The binder covered a mixed surface on a bacterial antibiotic biosynthesis monooxygenase: a helical stretch with exposed aromatic and polar side chains, an adjoining proline-containing loop, and a largely hydrophobic patch of strands. All structures and effects here were computed predictions, and none was confirmed by experiment.

Target: MIIISACIDTEPGTVEAMTDAITTMMKASEAEEGCYSYVFSIEVGNPTNIRIFERWEDEAALKAHFKTPHMAAFQAAMAEHPPKGMDLKVFDVTGEIPMPDVS

Starting binder: QFKELSDKEIKEREEIVEEILKKILGDTDDDKYENVKKIMEKFVRKKDINKKQLIEYLLALFI

The predicted pose of the binder on its target:
């Protein structure tokens, strides 16, 4: 199972300008086979920083995601609003650990 | 102070982009890379960014 944890630091106004592209991308990505989570969030107290969390079944699902038409459309939107900075971490994980029973 | 990029430096940046694209997308038809290569044309020529920033821009396209 693949987890992606990323953040993008943006210029002021970029989040507003990209909201439609981001919401379209999230909806299309969530519908992909092997996508368990795909969400963009605004960092509390830092409104120009976008936090991205993704969870994918495997590397094959992630590679298929990169080749989708909605990825190409999102890339075109990103090119018009290049980030100030970014960080991207990819984790290969065994799975979820159950919540401990505290009763 | 930024200095002008040489043709050699631009070509080196283009090769970095192409190498990373092959790792991300695999050995596939060049058409699948074409949109990203086109997007990256302006970034490989930017004199005010370094190789780390170039790679960050490229990776940001694959979220």
């Amino acid at each position: 199972m693949i987890i992606i944890s990323a953040c993008i630091d943006t210029e002021p106004g970029t989040v507003e300008a990209m909201t439609d592209a981001i919401t379209t991308m999230m909806k299309a990505s969530e519908a992909e086979e092997g996508c368990y989570s795909y969400v963009f969030s605004i960092e509390v107290g830092n409104p120009t920083n976008i936090r991205i969390f993704e969870r994918w079944e495997d590397e094959a699902a992630l590679k298929a995601h990169f080749k989708t038409p909605h990825m190409a459309a999102f890339q075109a939107a990103m090119a018009e609003h290049p980030p100030k900075g970014m960080d991207l971490k990819v984790f290969d994980v065994t799975g979820e650990i159950p919540m401990p029973d505290v009763s | 102070q930024f200095k002008e990029l040489s043709d050699k430096e631009i070509k080196e940046r283009e090769e970095i982009v192409e190498e990373i694209l092959k790792k991300i997308l695999g050995d596939t038809d060049d058409d699948k890379y074409e949109n990203v290569k086109k997007i990256m044309e302006k970034f490989v020529r930017k004199k005010d960014i370094n190789k780390k920033q170039l790679i960050e821009y490229l990776l940001a396209l694959f979220i």

The binder began with three helices and a short tail, whose last residue, Ile63, lay against the target's strands. Each mutant carried substitutions in the binder and was compared with the reference, the best design up to that point.

## Mutant 1

Isoleucine 24 to glutamate was paired with leucine 59 to tyrosine. Ile24 had rested on target Phe66, while Leu59 grazed target Met86 and Leu88. With these included, the binder was predicted to underperform the reference. Both new residues made only glancing contact, and binder Phe43 and Glu56 lost theirs. A carboxylate probably suited the aromatic ring poorly.

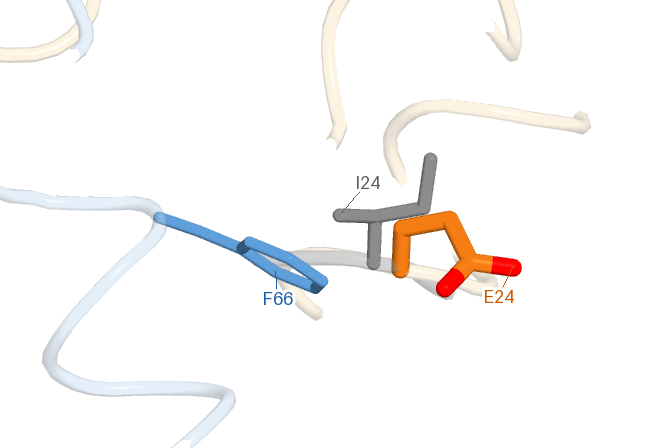
Isoleucine 24 to glutamate beside target Phe66, with the old side chain gray, the new one orange and target residues blue. These views use one predicted model apiece and draw its polar contacts as dashes; the text goes by what most predictions agree on, which may be fewer bonds.

## Mutant 2

Isoleucine 39 to methionine came with phenylalanine 62 to tryptophan. Ile39 had touched target Gln75 and Ala79, and Phe62 target Phe66. Predicted binding was about unchanged, so neither was kept. Met39 also reached target Met78 and Trp62 held the old contact, but the binder shifted off target Pro82, Pro83 and Met86, perhaps cancelling any gain.

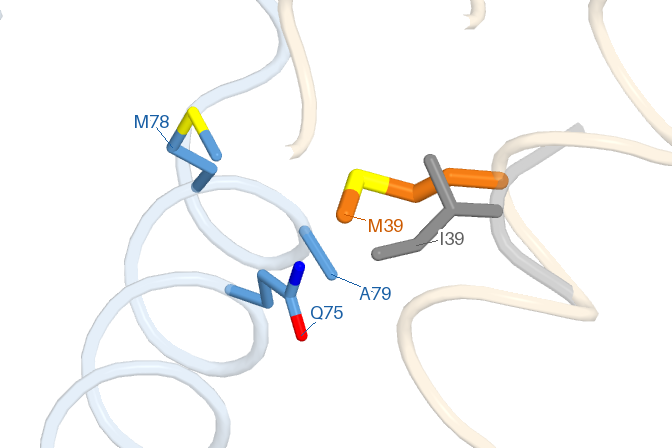
Isoleucine 39 to methionine near target Gln75, Met78 and Ala79, with the old binder laid onto the new pose.

## Mutant 3

This mutant combined leucine 59 to tyrosine, leucine 61 to tryptophan and phenylalanine 62 to methionine. The originals had respectively brushed target Met86 and Leu88, packed and hydrogen-bonded with Gln75, and leaned on Phe66. It was predicted to stick far worse than the reference. No reliable placement emerged, possibly because the new rings crowded the interface.

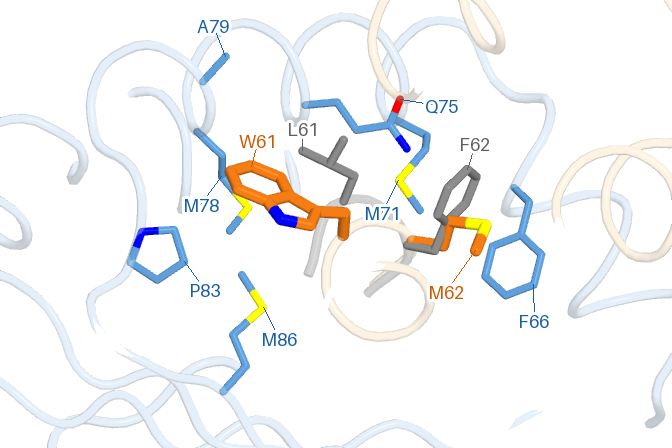
Leucine 61 to tryptophan and phenylalanine 62 to methionine, near target Phe66, Gln75 and Met78.

## Mutant 4

Leucine 61 to tyrosine accompanied isoleucine 63 to phenylalanine. Leu61 had met target Gln75; Ile63 had nestled against target Ile8, Phe40 and Ile52, its backbone hydrogen-bonded to Tyr38 and His65. The predicted advantage went to the reference by a wide margin. The model could not place the binder confidently, and excess bulk may again have been responsible.

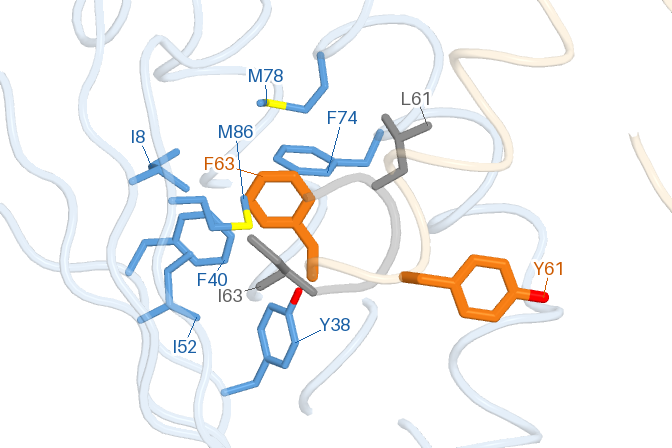
Isoleucine 63 to phenylalanine and leucine 61 to tyrosine, near target Ile8, Phe40, Ile52 and Met78.

## Mutant 5

Tyrosine 57 to glutamate removed a ring from target Pro83, and isoleucine 63 to phenylalanine enlarged the residue against the strands. Modelled in complex, this mutant seemed a weaker binder. Phe63 added target Phe74, Met78 and Met86, but Glu57 hardly touched anything, and the shifted binder lost packing at Phe43, Glu56 and Leu61. Fuller contact at one position did not ensure a better interface.

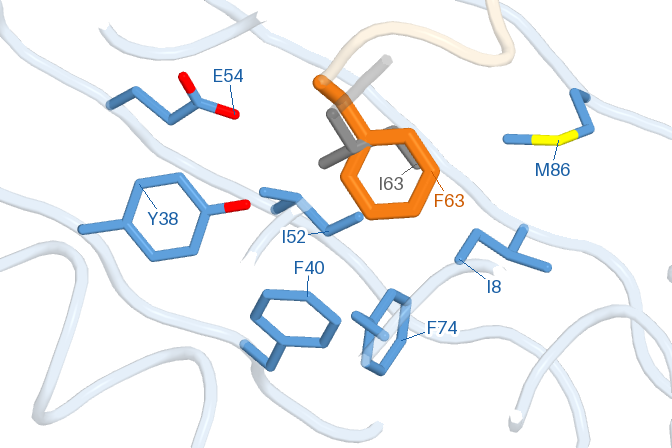
Isoleucine 63 to phenylalanine among target Ile8, Phe40, Ile52, Phe74 and Met86.

## Mutant 6

The substitutions were leucine 25 to valine, asparagine 35 to glutamine and isoleucine 39 to tryptophan. Leu25 had covered target Phe66 and Lys67, Asn35 had skimmed Ala72, and Ile39 had met Gln75 and Ala79. The predicted association was weaker than the reference's. Trp39 added target Ala76, but Gln35 made no lasting contact and Val25 seemed too short to reach Phe66.

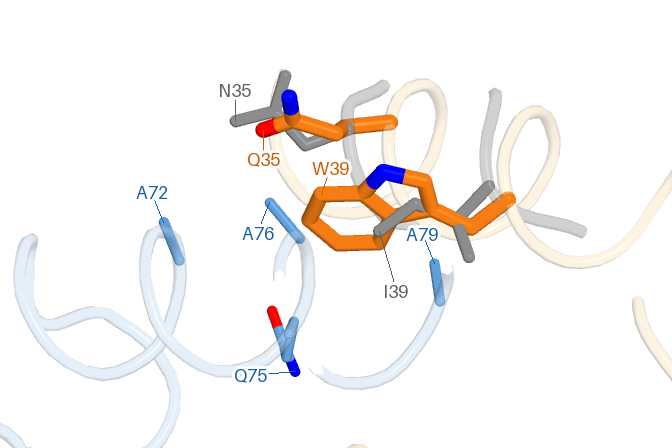
Isoleucine 39 to tryptophan and asparagine 35 to glutamine, near target Ala72, Gln75, Ala76 and Ala79.

## Mutant 7

Valine 36 to histidine changed a residue at the edge of target Gln75, and phenylalanine 62 to valine one on target Phe66. With both present, the binder was expected to fall far behind the reference. Its position became uncertain; valine may have been too small to cover the target's ring, though histidine could also have contributed.

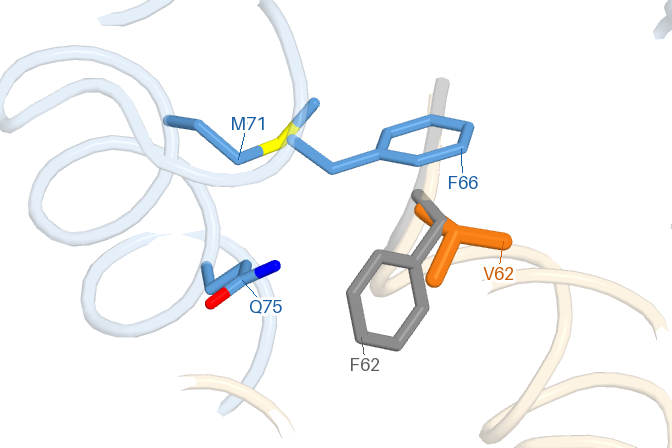
Phenylalanine 62 to valine near target Phe66, Met71 and Gln75.

## Mutant 8

Leucine 61 to tryptophan, at target Gln75, joined isoleucine 63 to asparagine, at the strands. Predicted binding was greatly diminished. No dependable complex formed in the model. A polar amide probably suited the hydrophobic patch badly, and an aromatic at 61 had again accompanied a large loss.

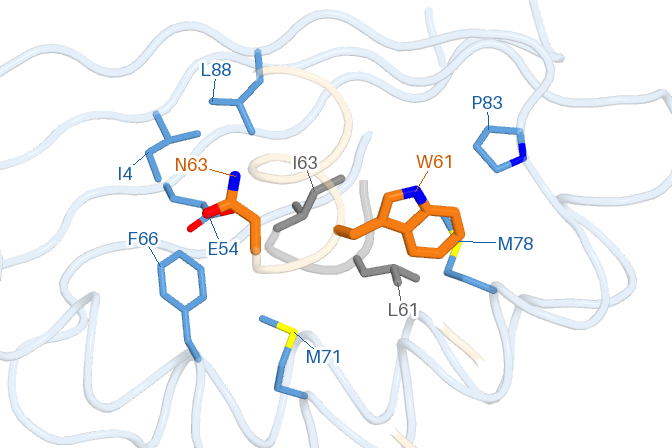
Isoleucine 63 to asparagine and leucine 61 to tryptophan, near target Ile4, Glu54, Met78 and Leu88.

## Mutant 9

Phenylalanine 62 to leucine alone altered a contact with target Phe66. The binder bearing it was predicted to stick better and became the reference. Leu62 kept that contact, and binder Ala60 and Leu61 gained target Met78, although Ile24 left target Phe66 and Ile63 left target Ile8. The smaller hydrophobic side chain may have let the third helix settle closer.

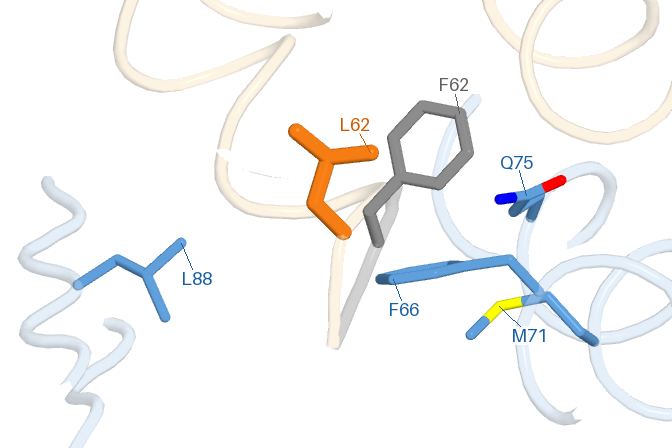
Phenylalanine 62 to leucine near target Phe66, Met71, Gln75 and Leu88.

## Mutant 10

Leucine 25 to glutamate replaced another residue lying on target Phe66. The prediction heavily favored the reference. This substitution alone left the binder without a credible placement, suggesting that the ring needed hydrophobic cover here, despite the positive target Lys67 nearby.

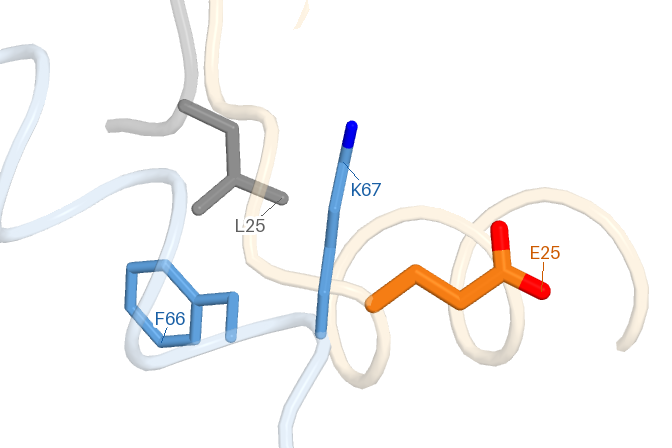
Leucine 25 to glutamate near target Phe66 and Lys67, with the mutant laid onto the earlier design's pose.

## Mutant 11

Leucine 25 to glutamate, at target Phe66, was repeated with glutamate 56 to lysine, at target Gly85 and Met86. In the model, this seemed a much weaker binder. Placement was again unreliable. Glu25 had sufficed for that, so little was learned about Lys56.

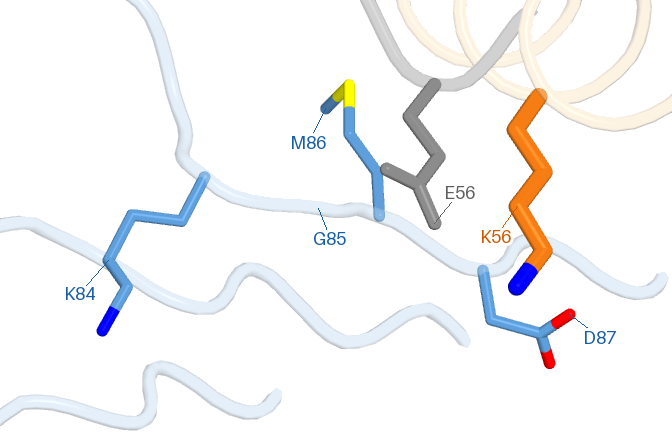
Glutamate 56 to lysine beside target Lys84, Gly85, Met86 and Asp87.

## Mutant 12

Glutamate 56 to lysine, leucine 61 to tyrosine and leucine 62 to lysine came together. The originals had respectively contacted target Gly85 and Met86, Gln75 and Met78, and Phe66. The computed association was far weaker than the reference's. With no trustworthy arrangement, bulk at 61 and charge at 62 were both plausible causes.

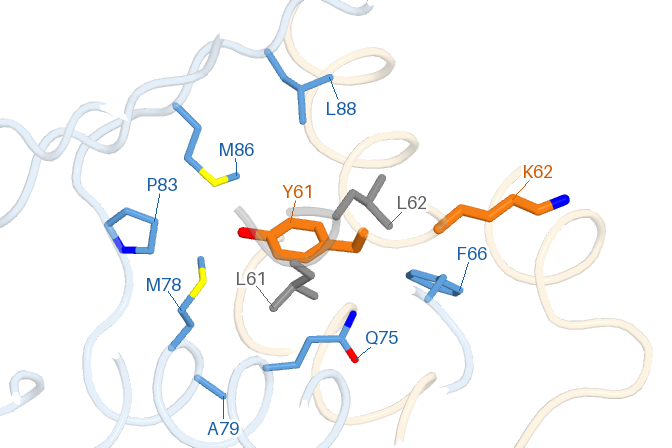
Leucine 61 to tyrosine and leucine 62 to lysine, near target Phe66, Gln75 and Met78.

## Mutant 13

This mutant carried valine 36 to threonine, glutamate 56 to aspartate and isoleucine 63 to tyrosine. Val36 had grazed target Gln75, Glu56 had lain on Gly85 and Met86, and Ile63 on Phe40, Ile52 and Phe74. With these included, the binder was predicted to trail the reference badly. It found no convincing position, perhaps because tyrosine brought bulk and a hydroxyl into the hydrophobic patch.

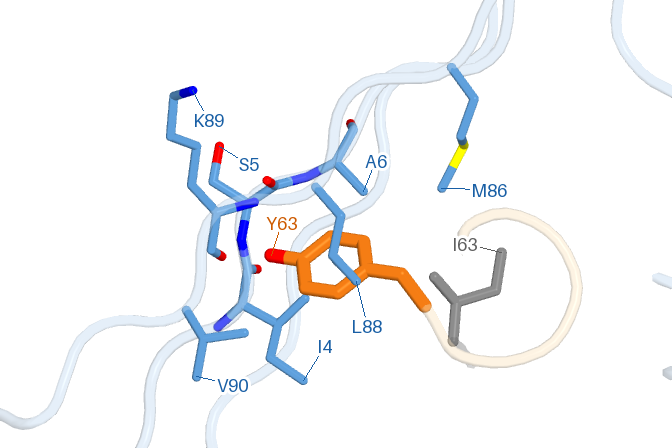
Isoleucine 63 to tyrosine near target Ala6, Met86 and Leu88, with the mutant laid onto the earlier design's pose.

## Mutant 14

Lysine 32 to valine was paired with isoleucine 39 to leucine. Lys32 had sat near the like-charged target Lys63, and Ile39 on target Gln75. Predicted binding was enhanced, and both were carried forward. Val32 packed against target Phe66 and Lys67, and Leu39 added Ala76. Binder Lys42 gained a hydrogen bond to target Ala79's backbone and a salt bridge with Glu80, while binder Phe43 reached Ala79. Reduced repulsion and a better-seated second helix probably helped.

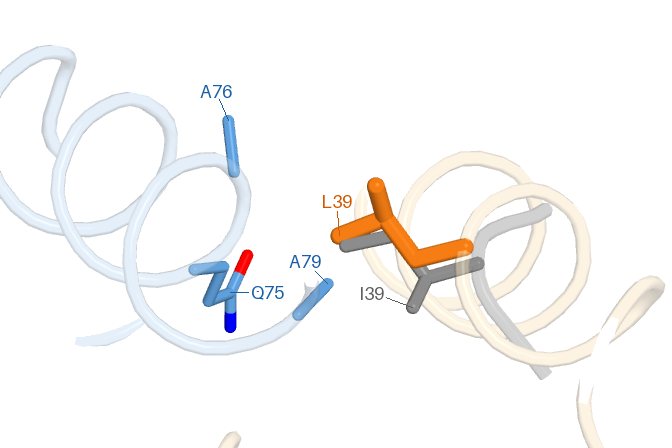
Isoleucine 39 to leucine against target Gln75, Ala76 and Ala79.

## Mutant 15

Phenylalanine 43 to proline came with glutamate 56 to aspartate. Phe43 had covered target Ala79 and Pro82, and Glu56 target Gly85 and Met86. The binder was predicted to stick much worse than the reference. Asp56 kept its contacts, but Pro43 held none and binder Lys42 lost its polar bonds. Proline likely disturbed the helix as well as removing the ring.

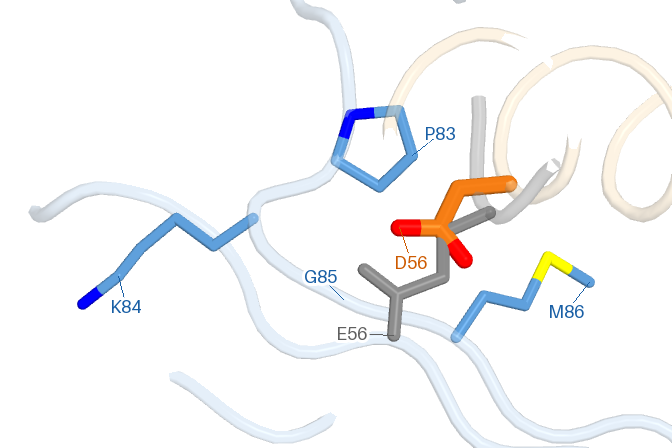
Glutamate 56 to aspartate beside target Pro83, Lys84, Gly85 and Met86.

## Mutant 16

The substitutions were aspartate 27 to glutamate, leucine 39 to glycine and isoleucine 63 to methionine. Asp27 had brushed target Lys63, Leu39 had covered Gln75 and Ala76, and Ile63 had met Phe40, Ile52 and Phe74. The reference had a large predicted advantage. Glu27 and Gly39 made no stable contact, Met63 traded the target's phenylalanines for Ala6 and Leu88, and binder Lys42 and Phe43 left target Ala79. Glycine may have loosened the second helix.

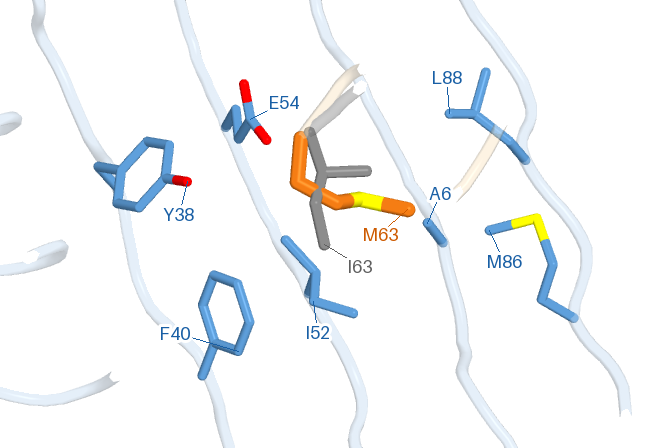
Isoleucine 63 to methionine among target Ala6, Phe40, Ile52 and Leu88.

## Mutant 17

Asparagine 35 to arginine joined leucine 62 to phenylalanine and isoleucine 63 to leucine. Asn35 had hydrogen-bonded to target Gln75, Leu62 by now only skimmed Phe66, Gln75 and Leu88, and Ile63 lay against the strands. Modelled in complex, this seemed a stronger binder, and it became the reference. Arg35 kept the hydrogen bond, added one to target Phe66's backbone and packed on Ala72. Phe62 took up target Phe66 as binder Val32 left it, and Leu63 met target Ile8, Phe40 and Phe74. Any of these substitutions could have helped, and the best residue at 62 apparently depended on its surroundings.

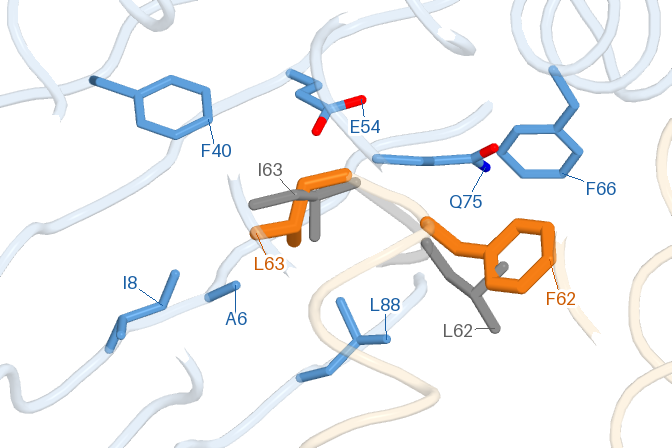
Isoleucine 63 to leucine and leucine 62 to phenylalanine, near target Ile8, Phe40 and Phe66.

## Mutant 18

Glutamate 19 to lysine changed a residue outside the interface, and glutamate 56 to aspartate one on target Gly85 and Met86. The predicted association was about as strong as the reference's, which stayed in place. Lys19 made no contact and Asp56 retained Met86, suggesting that proline drove the loss in mutant 15.

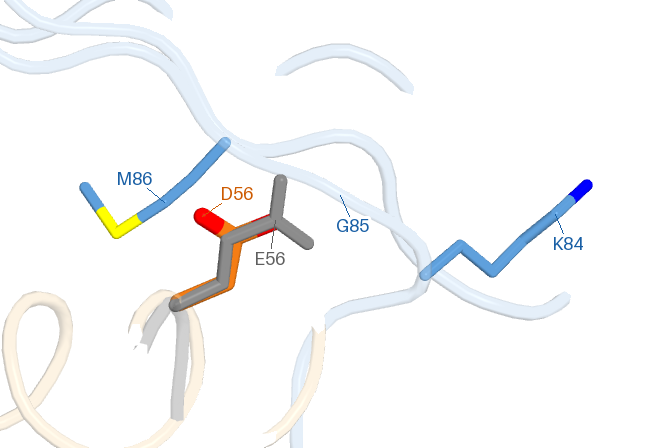
Glutamate 56 to aspartate beside target Lys84, Gly85 and Met86.

## Mutant 19

Glutamine 1 to serine and lysine 51 to glutamate replaced residues without lasting target contact. With these included, the binder was expected to track the reference closely. Neither new residue engaged the target, which likely explained the tie, and neither was kept.

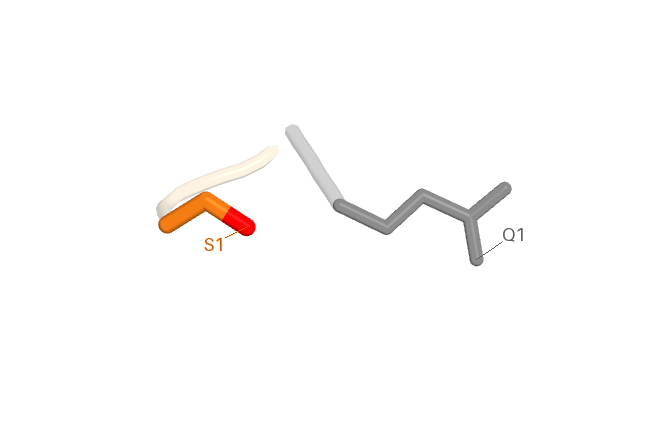
Glutamine 1 to serine, with the old binder laid onto the new pose and no target residue close enough to draw.

## The resulting design

Mutant 17 was best overall, with a confidently modelled interface and predicted binding far better than at the start. It differed by Val32, Arg35, Leu39 and Leu63, with Phe62 restored.

Final binder: QFKELSDKEIKEREEIVEEILKKILGDTDDDVYERVKKLMEKFVRKKDINKKQLIEYLLALFL

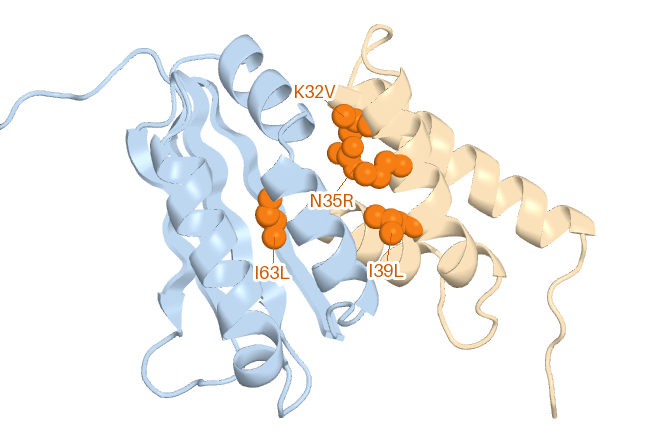
The final complex, with the target pale blue, the binder pale orange and side chains that differ from the start as orange spheres.

The predictions favored hydrophobic cover for target Phe66 from binder positions 24, 25 and 62, and a medium aliphatic residue at 63, packed against target Ile8, Phe40 and Phe74 with its backbone bonded to Tyr38 and His65. Leucines at 39 and 61 suited target Gln75, while binder Phe43 and Tyr57 covered the target's prolines. Long basic side chains at 35 and 42 supplied polar bonds, and small, neutral Val32 avoided repulsion from target Lys63.

The predictions most clearly disfavored glutamate at 25. They also argued against aromatics at 61, polar or aromatic residues at 63, and proline or glycine at the second helix's contact positions, although these were only tested alongside other substitutions.